Q: The target is the CRISPR-associated endoribonuclease Cas2 from Actinomycetota, and the binder is a nanobody.

Target: MRTRYLLCYDVRDASRLRRTAKVAETWGYRLQYSIFICDLSAMERAWLERSLREVLDLGADYAVLVDLGPPGRSSAGRITWVSGSARLPAPGEATVV

Starting design: QVQLQQSGGGLVQAGGSLRLSCAASGRTSSIKAAGWFRQAPGKEREFVGGIYRSTGLTTYADSVRGRFTISRDDAKATVYLQMNSLKPEDTAVYYCATLGAVYDGGGRTYESIWGQGTQVTVSS

Co-folded model of the target and the binder:
Amino acid sequence: MRTRYLLCYDVRDASRLRRTAKVAETWGYRLQYSIFICDLSAMERAWLERSLREVLDLGADYAVLVDLGPPGRSSAGRITWVSGSARLPAPGEATVV
Amino acid sequence: QVQLQQSGGGLVQAGGSLRLSCAASGRTSSIKAAGWFRQAPGKEREFVGGIYRSTGLTTYADSVRGRFTISRDDAKATVYLQMNSLKPEDTAVYYCATLGAVYDGGGRTYESIWGQGTQVTVSS
């Protein structure tokens, strides 16, 4: 079972920012420069969190995962576009064997 | 599509070593990361460690850091878990998993494919 998360980070160093983005791109769909939608199981979330800790400076950088609930109508309803809009990835397109 | 075949595992005494292998076949170019998980009897499956294809970044659970090492052979599309200084609490079924990108016209999703599992038993 996967939960949709909004991943947001603020990384001040250019090298760490690039490395953080490469990790985030593995797991998610980019909404903004440092904002991603990630659909994660508990184990996948643990993997992502540990990966972020390896590339961030934990004393200087910020990164959060915001729980948006199950992918689909519920999570889409938690997002209000004040200006513009972005395509959100469809739920459930990848499956665990 | 990607298929995974695990090998290695078995019974070993505490302090010993084992090397697990996870060979991928099919559309292996789509793989972005590979990882290892384990499940001990009566416990939930937990993350052990992983490796990212583009950066080579490795990550590990605190309980195995310093004792386990992930490596890969890109030519064989194979990821390895070298387990050293094994302890009885490392006894579990070990699973490899791969994460690959899948693209449609509207965006990117990804697919997680899991191996069949292999038993590791560490006797005291």
């Amino acid at each position: 079972m996967r939960t949709r998360y909004l991943l947001c980070y603020d990384v001040r160093d250019a090298s760490r920012l690039r490395r953080t983005a490469k990790v985030a791109e593995t797991w998610g769909y980019r909404l903004q420069y440092s904002i991603f939608i990630c659909d994660l199981s508990a184990m996948e979330r643990a993997w992502l969190e540990r990966s972020l800790r390896e590339v961030l400076d934990l004393g200087a950088d910020y990164a959060v995962l915001v729980d948006l609930g199950p992918p689909g109508r519920s999570s889409a309803g938690r997002i209000t576009w004040v200006s513009g809009s972005a395509r959100l990835p469809a739920p459930g397109e990848a499956t665990v064997v | 599509q990607v298929q995974l075949q695990q090998s290695g595992g078995g019974l070993v005494q505490a302090g010993g070593s084992l090397r697990l292998s996870c060979a991928a076949s099919g559309r292996t170019s789509s793989i972005k990361a590979a990882g290892w998980f384990r499940q001990a009897p009566g416990k939930e499956r937990e993350f052990v460690g992983g490796i990212y294809r583009s950066t080579g970044l490795t990550t590990y659970a605190d309980s195995v850091r310093g004792r386990f090492t992930i490596s890969r052979d890109d030519a064989k599309a194979t990821v390895y878990l070298q387990m050293n200084s094994l302890k009885p609490e490392d006894t579990a079924v070990y699973y490899c998993a791969t994460l690959g990108a899948v693209y449609d016209g509207g965006g990117r999703t990804y697919e997680s494919i899991w191996g069949q599992g292999t038993q590791v038993t560490v006797s005291s």

How does this design sit?

A: The structures and binding effects here are all computed, not measured. Numbering runs sequentially along each chain, without an antibody scheme. The binder's framework residues Phe37, Arg45, Phe47 and Trp114 cover a helical patch formed by the target's Met43, Trp47 and Arg50. In CDR2, Tyr52 hydrogen-bonds to the target's Trp27 and Ser51, while CDR3 lies against Thr26 and Trp27. The binder's Asp62 and Arg65 form salt bridges with the target's Arg50 and Glu54, respectively.

Q: Ser112 in the binder's CDR3 grazes the target's Arg2, Glu44 and Val97. Would S112D help or hurt the interaction?

A: It is predicted to hurt, and no reliable pose emerges. The new carboxylate may repel Glu44. The starting design remains the current lead.

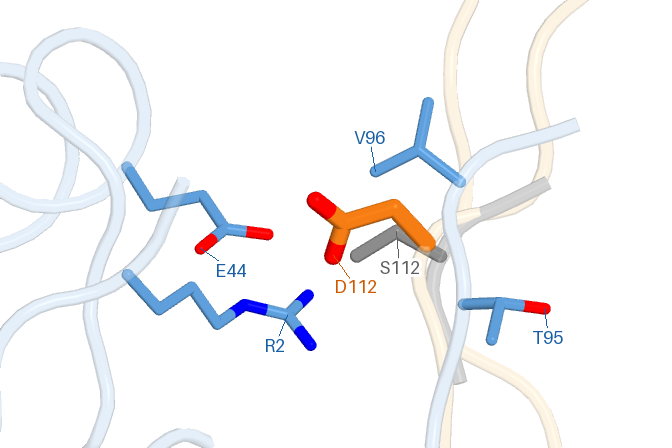
S112D overlaid on the earlier pose near the target's Arg2 and Glu44, with the old side chain gray, the new one orange and target residues blue. The close-ups each come from a single predicted structure, whose polar contacts are dashed; some don't hold up in repeat predictions, and the text doesn't count them.

Q: Asp104 in CDR3 makes no lasting target contact. Does D104Y gain or lose affinity?

A: It gains predicted affinity and becomes the current lead. Tyr104 rests against the target's Glu93 and Thr95, and the binder's Tyr110 picks up the target's Gly28. The benefit could come from the ring or from removing a negative charge near Glu93.

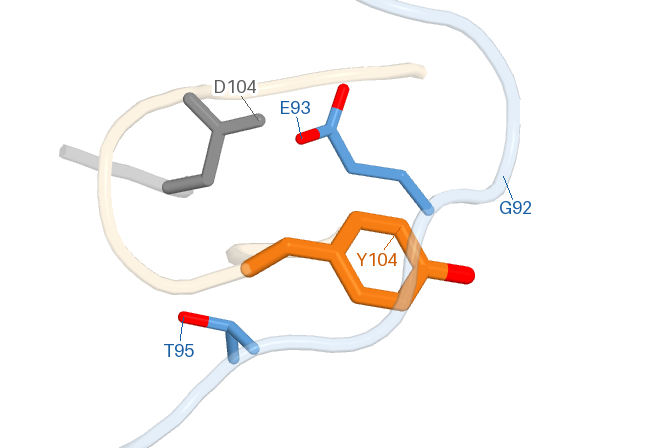
D104Y near the target's Glu93 and Thr95, with the old binder overlaid on the new pose.

Q: Gly35 in CDR1 just brushes the target's Trp47. With G35L, should we expect the binder to improve?

A: No, expect a steep decline, with no dependable placement. Glycine has no side chain, and probably leaves room that Trp47 needs.

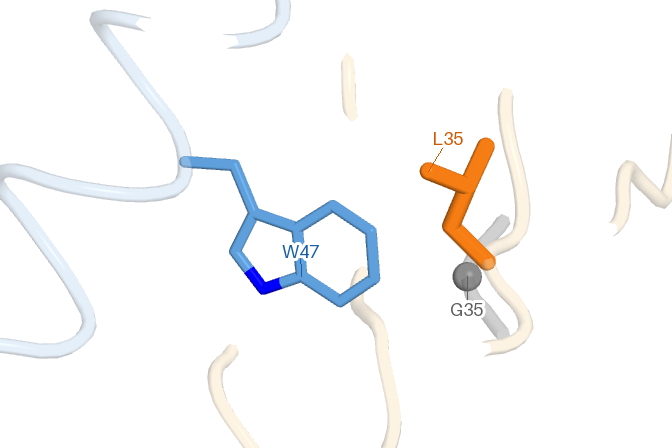
G35L beside the target's Trp47.

Q: Its neighbor Ala34 also grazes the target's Trp47. How does A34Y compare with the current lead?

A: It probably matches it. Tyr34 still only skims Trp47, so its bulk may point elsewhere. The pose shifts: the binder's Tyr103 reaches the target's Gly28, while Tyr110 lets go of Trp27 and Gly28. The swap is not kept.

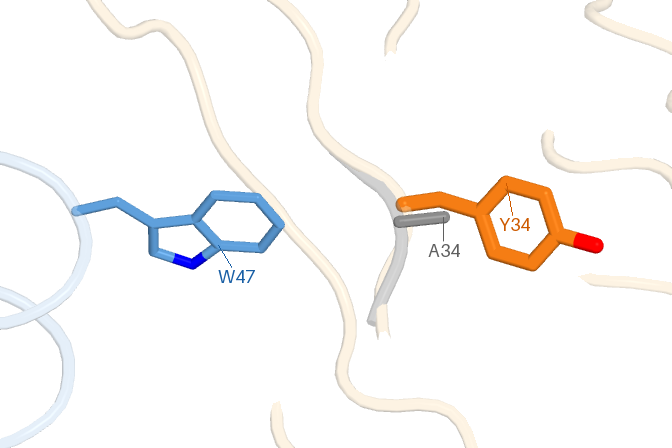
A34Y beside the target's Trp47.

Q: Leu99 in CDR3 lies against the target's Thr26 and Trp27. What would you anticipate from L99F?

A: Essentially no change in predicted binding. Phe99 keeps Trp27 and reaches Glu44 and Trp47, but gives up Thr26, and the binder's Ser112 loses a hydrogen bond to Glu44. These changes seem to cancel, and leucine stays.

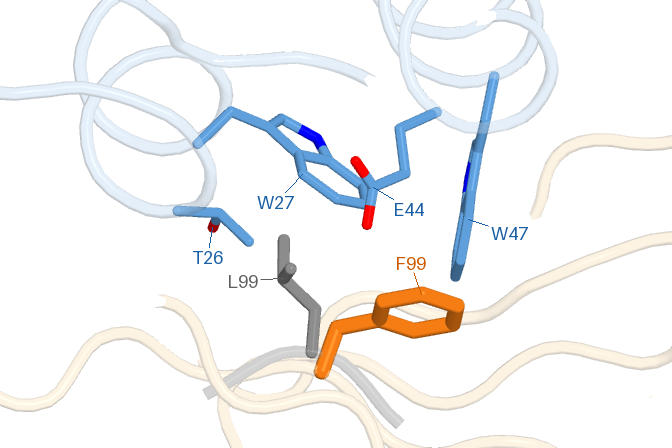
L99F among the target's Thr26, Trp27, Glu44 and Trp47.

Q: Tyr110 in CDR3 covers the target's Thr26, Trp27 and Gly28, hydrogen-bonding to Gly28's backbone and, through its own backbone, to Arg2. Does Y110N leave binding unchanged?

A: Yes, about unchanged in the prediction. Asn110 keeps the Arg2 bond, touches Trp27 and bonds to its backbone, suggesting the ring is dispensable. The current lead stands.

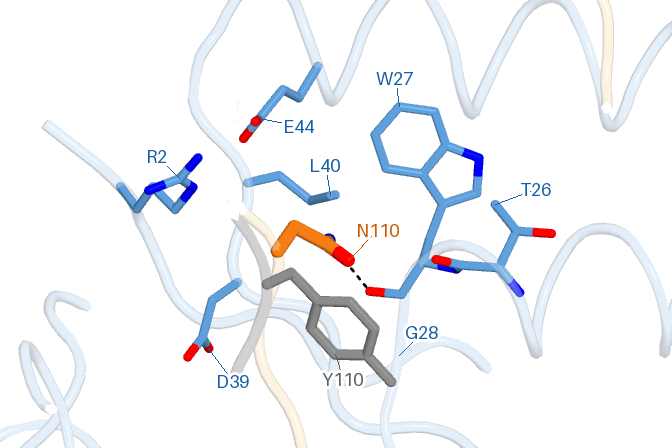
Y110N near the target's Arg2, Thr26, Trp27 and Gly28.

Q: Back at the binder's Gly35, lightly touching the target's Trp47, would G35E help or hurt?

A: It is predicted to hurt badly, leaving the pose uncertain. Since hydrophobic leucine and charged glutamate fare alike, lack of space is the likeliest explanation.

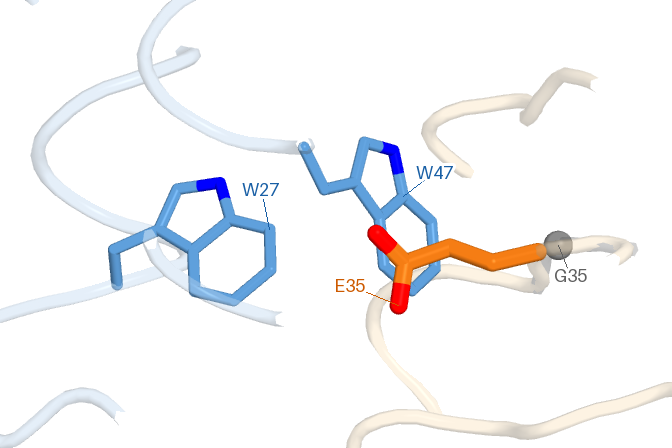
G35E overlaid on the earlier pose near the target's Trp27 and Trp47.

Q: Thr59 in CDR2 sits against the target's Ser51 and Glu54. Does T59R gain or lose affinity?

A: It loses much of its predicted affinity, and no trustworthy pose is found. Arginine could in principle pair with Glu54, but it may be too long for this spot and brings positive charge near the target's Arg50.

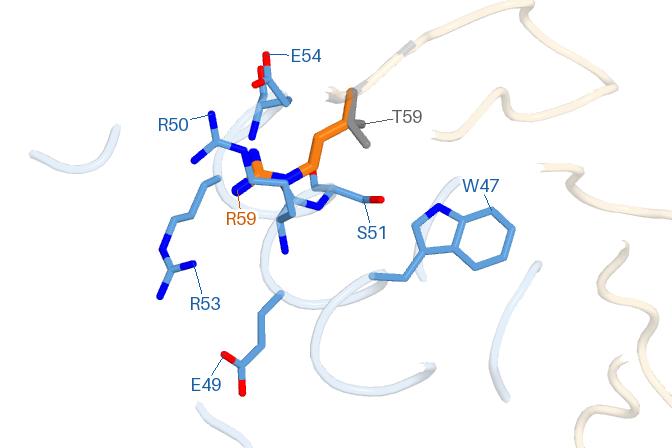
T59R overlaid on the earlier pose near the target's Arg50, Ser51 and Glu54.

Q: Gly106 in CDR3 has a glancing contact with the target's Arg87. Should we expect G106D to improve the binder?

A: No, expect no meaningful change. Asp106 finds no stable partner, so the opposite charges apparently never pair. Glycine stays.

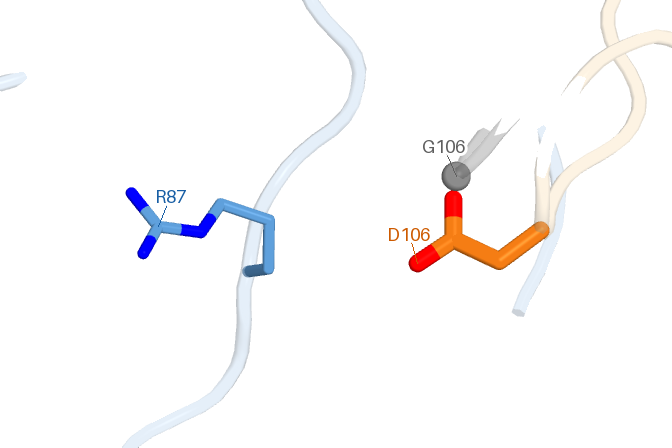
G106D near the target's Arg87.

Q: The binder's Ala33 rests on the target's Trp47, Ser54 brushes Lys22, and Tyr104 meets Glu93 and Thr95. How do A33N, S54G and Y104D together compare with the current lead?

A: They probably underperform it. Asn33 still meets Trp47, but Gly54 and Asp104 make no lasting contact. The pose shifts, bringing the binder's Leu99 from Thr26 to Trp47, while Phe37 loses Trp47 and Tyr52 loses Val23. Restoring Asp104 undoes the earlier gain and could explain the decline, but the other swaps' effects cannot be separated.

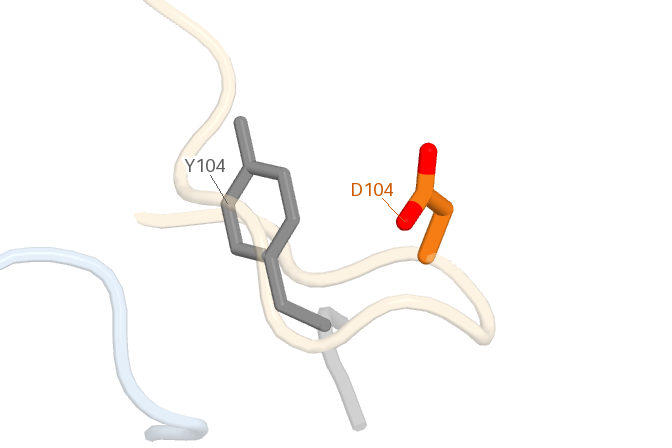
Y104D, with the old binder overlaid on the new pose and no target residue close enough to draw.

Q: What would you anticipate from Y104S alone, replacing the ring that touches the target's Glu93 and Thr95?

A: Essentially no predicted change. Ser104 has no consistent contact. Elsewhere, the binder's Val102 reaches Val97, and Tyr110 trades Gly28 for contact with Arg2 and a hydrogen bond to Glu44. Since serine does about as well as tyrosine, shedding aspartate may matter more than gaining a ring. Tyr104 stays.

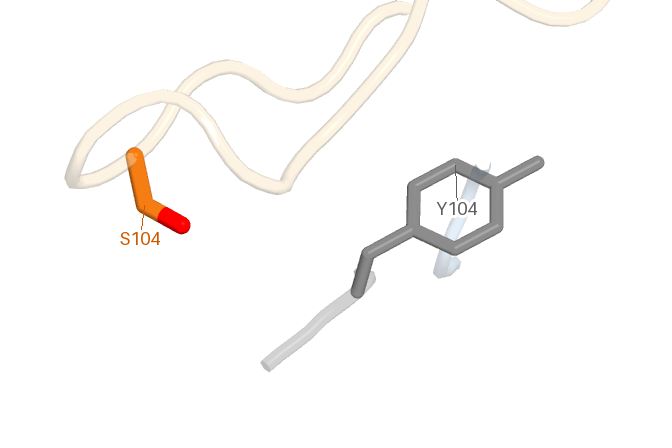
Y104S, with the old binder overlaid on the new pose and no target residue within drawing range.

Q: The binder's Tyr110 still contacts the target's Arg2 and Thr26 through Gly28. Does Y110Q leave binding unchanged?

A: Yes, as modelled. Gln110 leans on Trp27 and hydrogen-bonds to Thr26's backbone, while the binder's Tyr52 loses Val23. Like asparagine, it seems to compensate for the ring with another backbone partner. The current lead is retained.

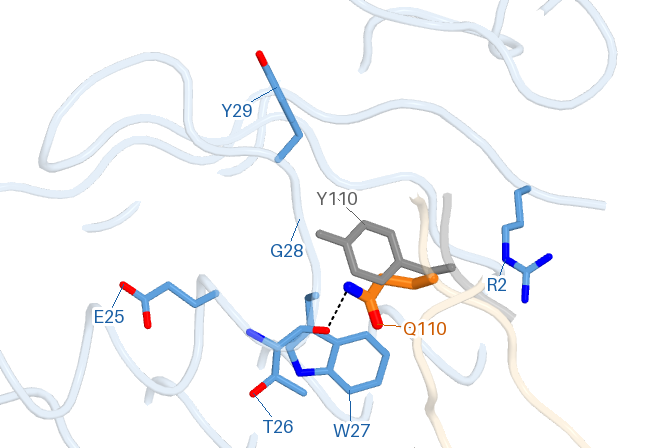
Y110Q near the target's Arg2, Thr26, Trp27 and Gly28.

Q: Would L99R, replacing the leucine against the target's Thr26 and Trp27, help or hurt?

A: It is predicted to help greatly, and this becomes the current lead. Arg99 keeps those contacts, hydrogen-bonds to the backbone of both residues and forms a salt bridge with Glu44. The binder's Lys32 also reaches Thr26, Leu57 meets Glu54, and Thr59 bonds to Arg50's backbone. Arginine's long stem can pack like leucine while its charged tip serves backbone carbonyls and a carboxylate, apparently outweighing the like charge of the target's nearby Arg2.

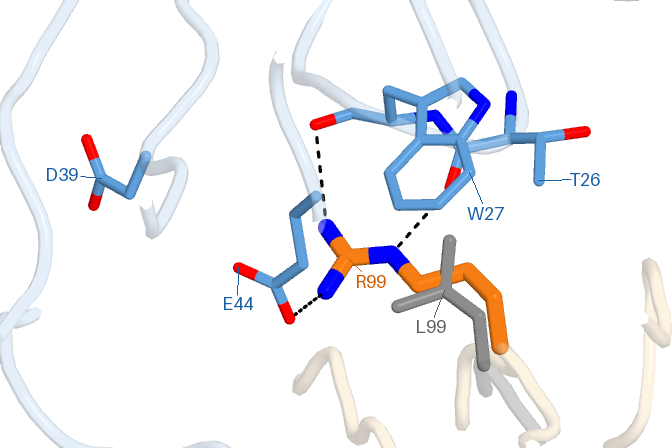
L99R among the target's Thr26, Trp27, Asp39 and Glu44.

Q: With Arg99 linking the target's Thr26, Trp27 and Glu44, does R99E gain or lose affinity?

A: Predicted affinity falls sharply, and the pose becomes unreliable. Glutamate cannot donate those hydrogen bonds and would face Glu44, with Asp39 nearby. This site appears to favor positive charge, tolerate hydrophobic groups and reject negative charge.

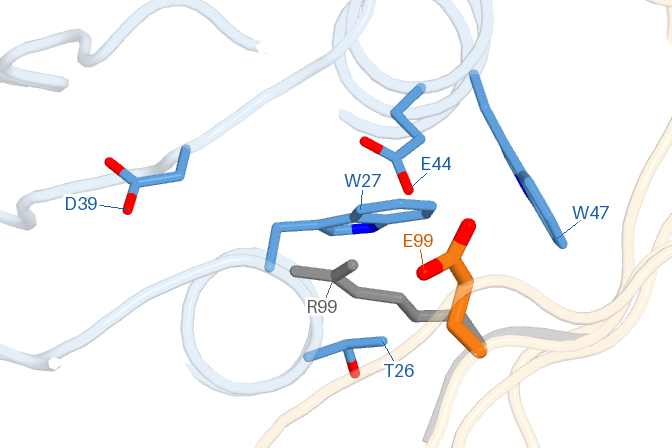
R99E overlaid on the earlier pose near the target's Thr26, Trp27, Asp39 and Glu44.

Q: Thr109 in CDR3 skims the target's Glu93 and Ala94. Should we expect an improvement from T109Q?

A: No, expect much the same binding. Gln109 only grazes Glu93, so the extra length seems to offer little. Threonine stays.

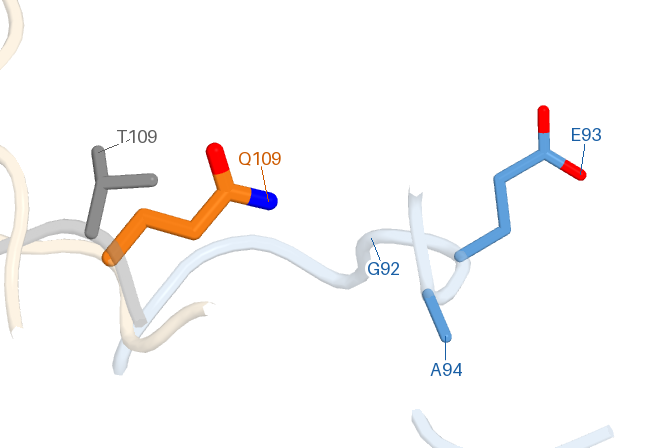
T109Q near the target's Glu93 and Ala94.

Q: Leu57 in CDR2 lies against the target's Glu54 and Val55. How does L57I compare with the current lead?

A: It probably matches it and is not adopted. Ile57 keeps Val55 and exchanges Glu54 for Arg19, while the binder's Thr109 settles against Ala94. Either hydrophobic shape seems to fit.

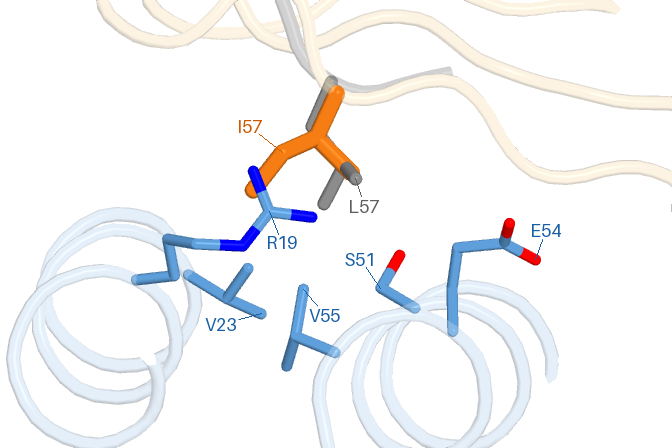
L57I near the target's Arg19, Glu54 and Val55.

Q: Tyr52 in CDR2 touches the target's Val23, Thr26 and Ser51 and hydrogen-bonds to Trp27 and Ser51. What would you anticipate from Y52L?

A: A large predicted decline. Leu52 contacts Val23, Thr26 and Trp27, but has no hydroxyl for hydrogen bonding. The binder's Lys32 and Arg99 stop packing against Thr26, and Thr59 loses its bond to Arg50, although Tyr104 gains Ala94. Tyrosine's reach and polar tip probably steady the surrounding interface.

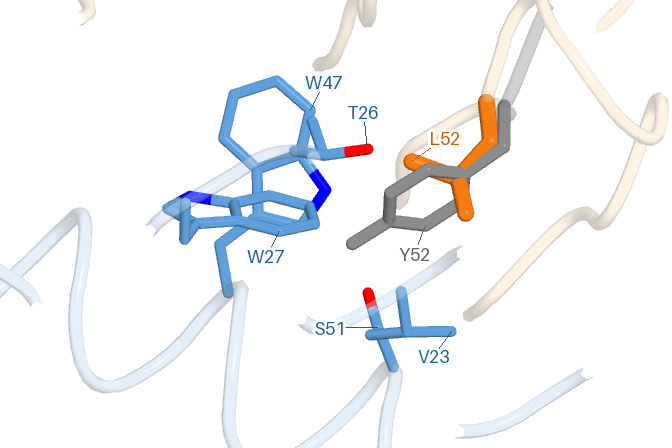
Y52L among the target's Val23, Thr26, Trp27 and Ser51.

Q: Glu111 in CDR3 only brushes the target's Ala94. Does E111Y leave binding unchanged?

A: No, predicted binding drops steeply, with no convincing pose. So faint a contact does not explain this, though the ring might crowd the interface or reshape CDR3.

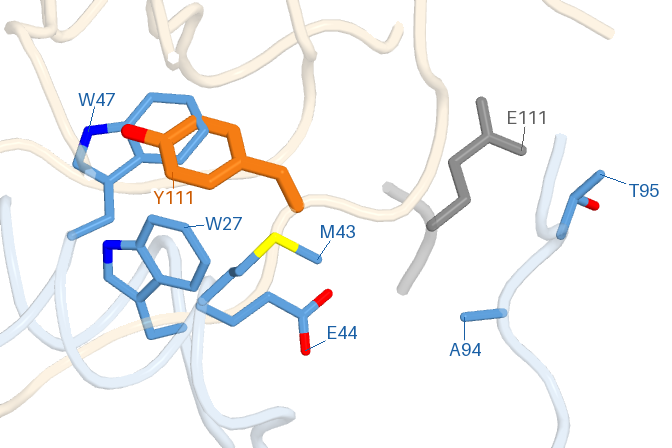
E111Y overlaid on the earlier pose near the target's Trp27, Met43, Glu44 and Ala94.

Q: The binder's Tyr110 covers the target's Thr26 through Gly28, Glu111 grazes Ala94, and Ser112 hydrogen-bonds to Glu44. Would Y110L, E111K and S112T together help or hurt?

A: They are predicted to help, making this the current lead. Leu110 lies along Trp27, Gly28 and Tyr29, with its backbone bonded to Tyr29. Thr112 keeps the Glu44 bond and adds packing there, while Lys111 has no stable contact. The binder's Ala33 loses Trp47, and Leu57 loses Val55. A closer fit or a more positive CDR3 could contribute, but no swap can be credited alone.

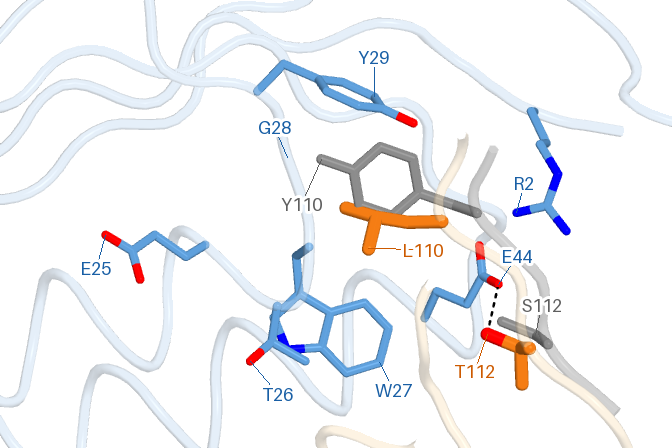
Y110L and S112T near the target's Trp27, Gly28, Tyr29 and Glu44.

Q: Which design is best overall?

A: This last one, carrying L99R, D104Y, Y110L, E111K and S112T. Its modelled interface is confident, and it is predicted to bind far better than the start.

Final design: QVQLQQSGGGLVQAGGSLRLSCAASGRTSSIKAAGWFRQAPGKEREFVGGIYRSTGLTTYADSVRGRFTISRDDAKATVYLQMNSLKPEDTAVYYCATRGAVYYGGGRTLKTIWGQGTQVTVSS

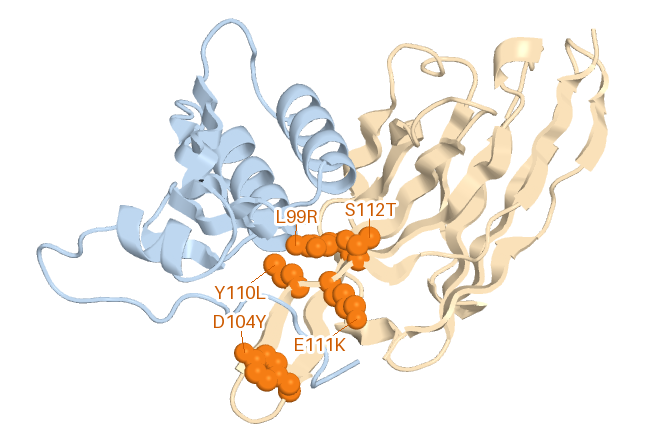
The final complex, with the target pale blue, the binder pale orange and side chains that differ from the start as orange spheres.

Q: What does this target want from a binder?

A: The predictions favor arginine at binder position 99, joining the target's Thr26 and Trp27 backbone to Glu44, and tyrosine at 52, bonding to Trp27 and Ser51. Compact threonine suits 59, against the target's Arg50, Ser51 and Glu54, and a small hydroxyl-bearing residue suits 112, beside Glu44. The framework's Phe37, Arg45, Phe47 and Trp114 cover the target's Met43, Trp47 and Arg50, and Arg65 pairs with Glu54, though none of these is tested by a swap.

Position 110 accepts varied side chains that stay against the target's Trp27, position 57 takes leucine or isoleucine, and 104 takes tyrosine or serine. The predictions argue against acidic residues at 99, 104 and 112, leucine at 52, arginine at 59 and tyrosine at 111. They also favor keeping glycine at 35, where added bulk probably crowds the target's Trp47.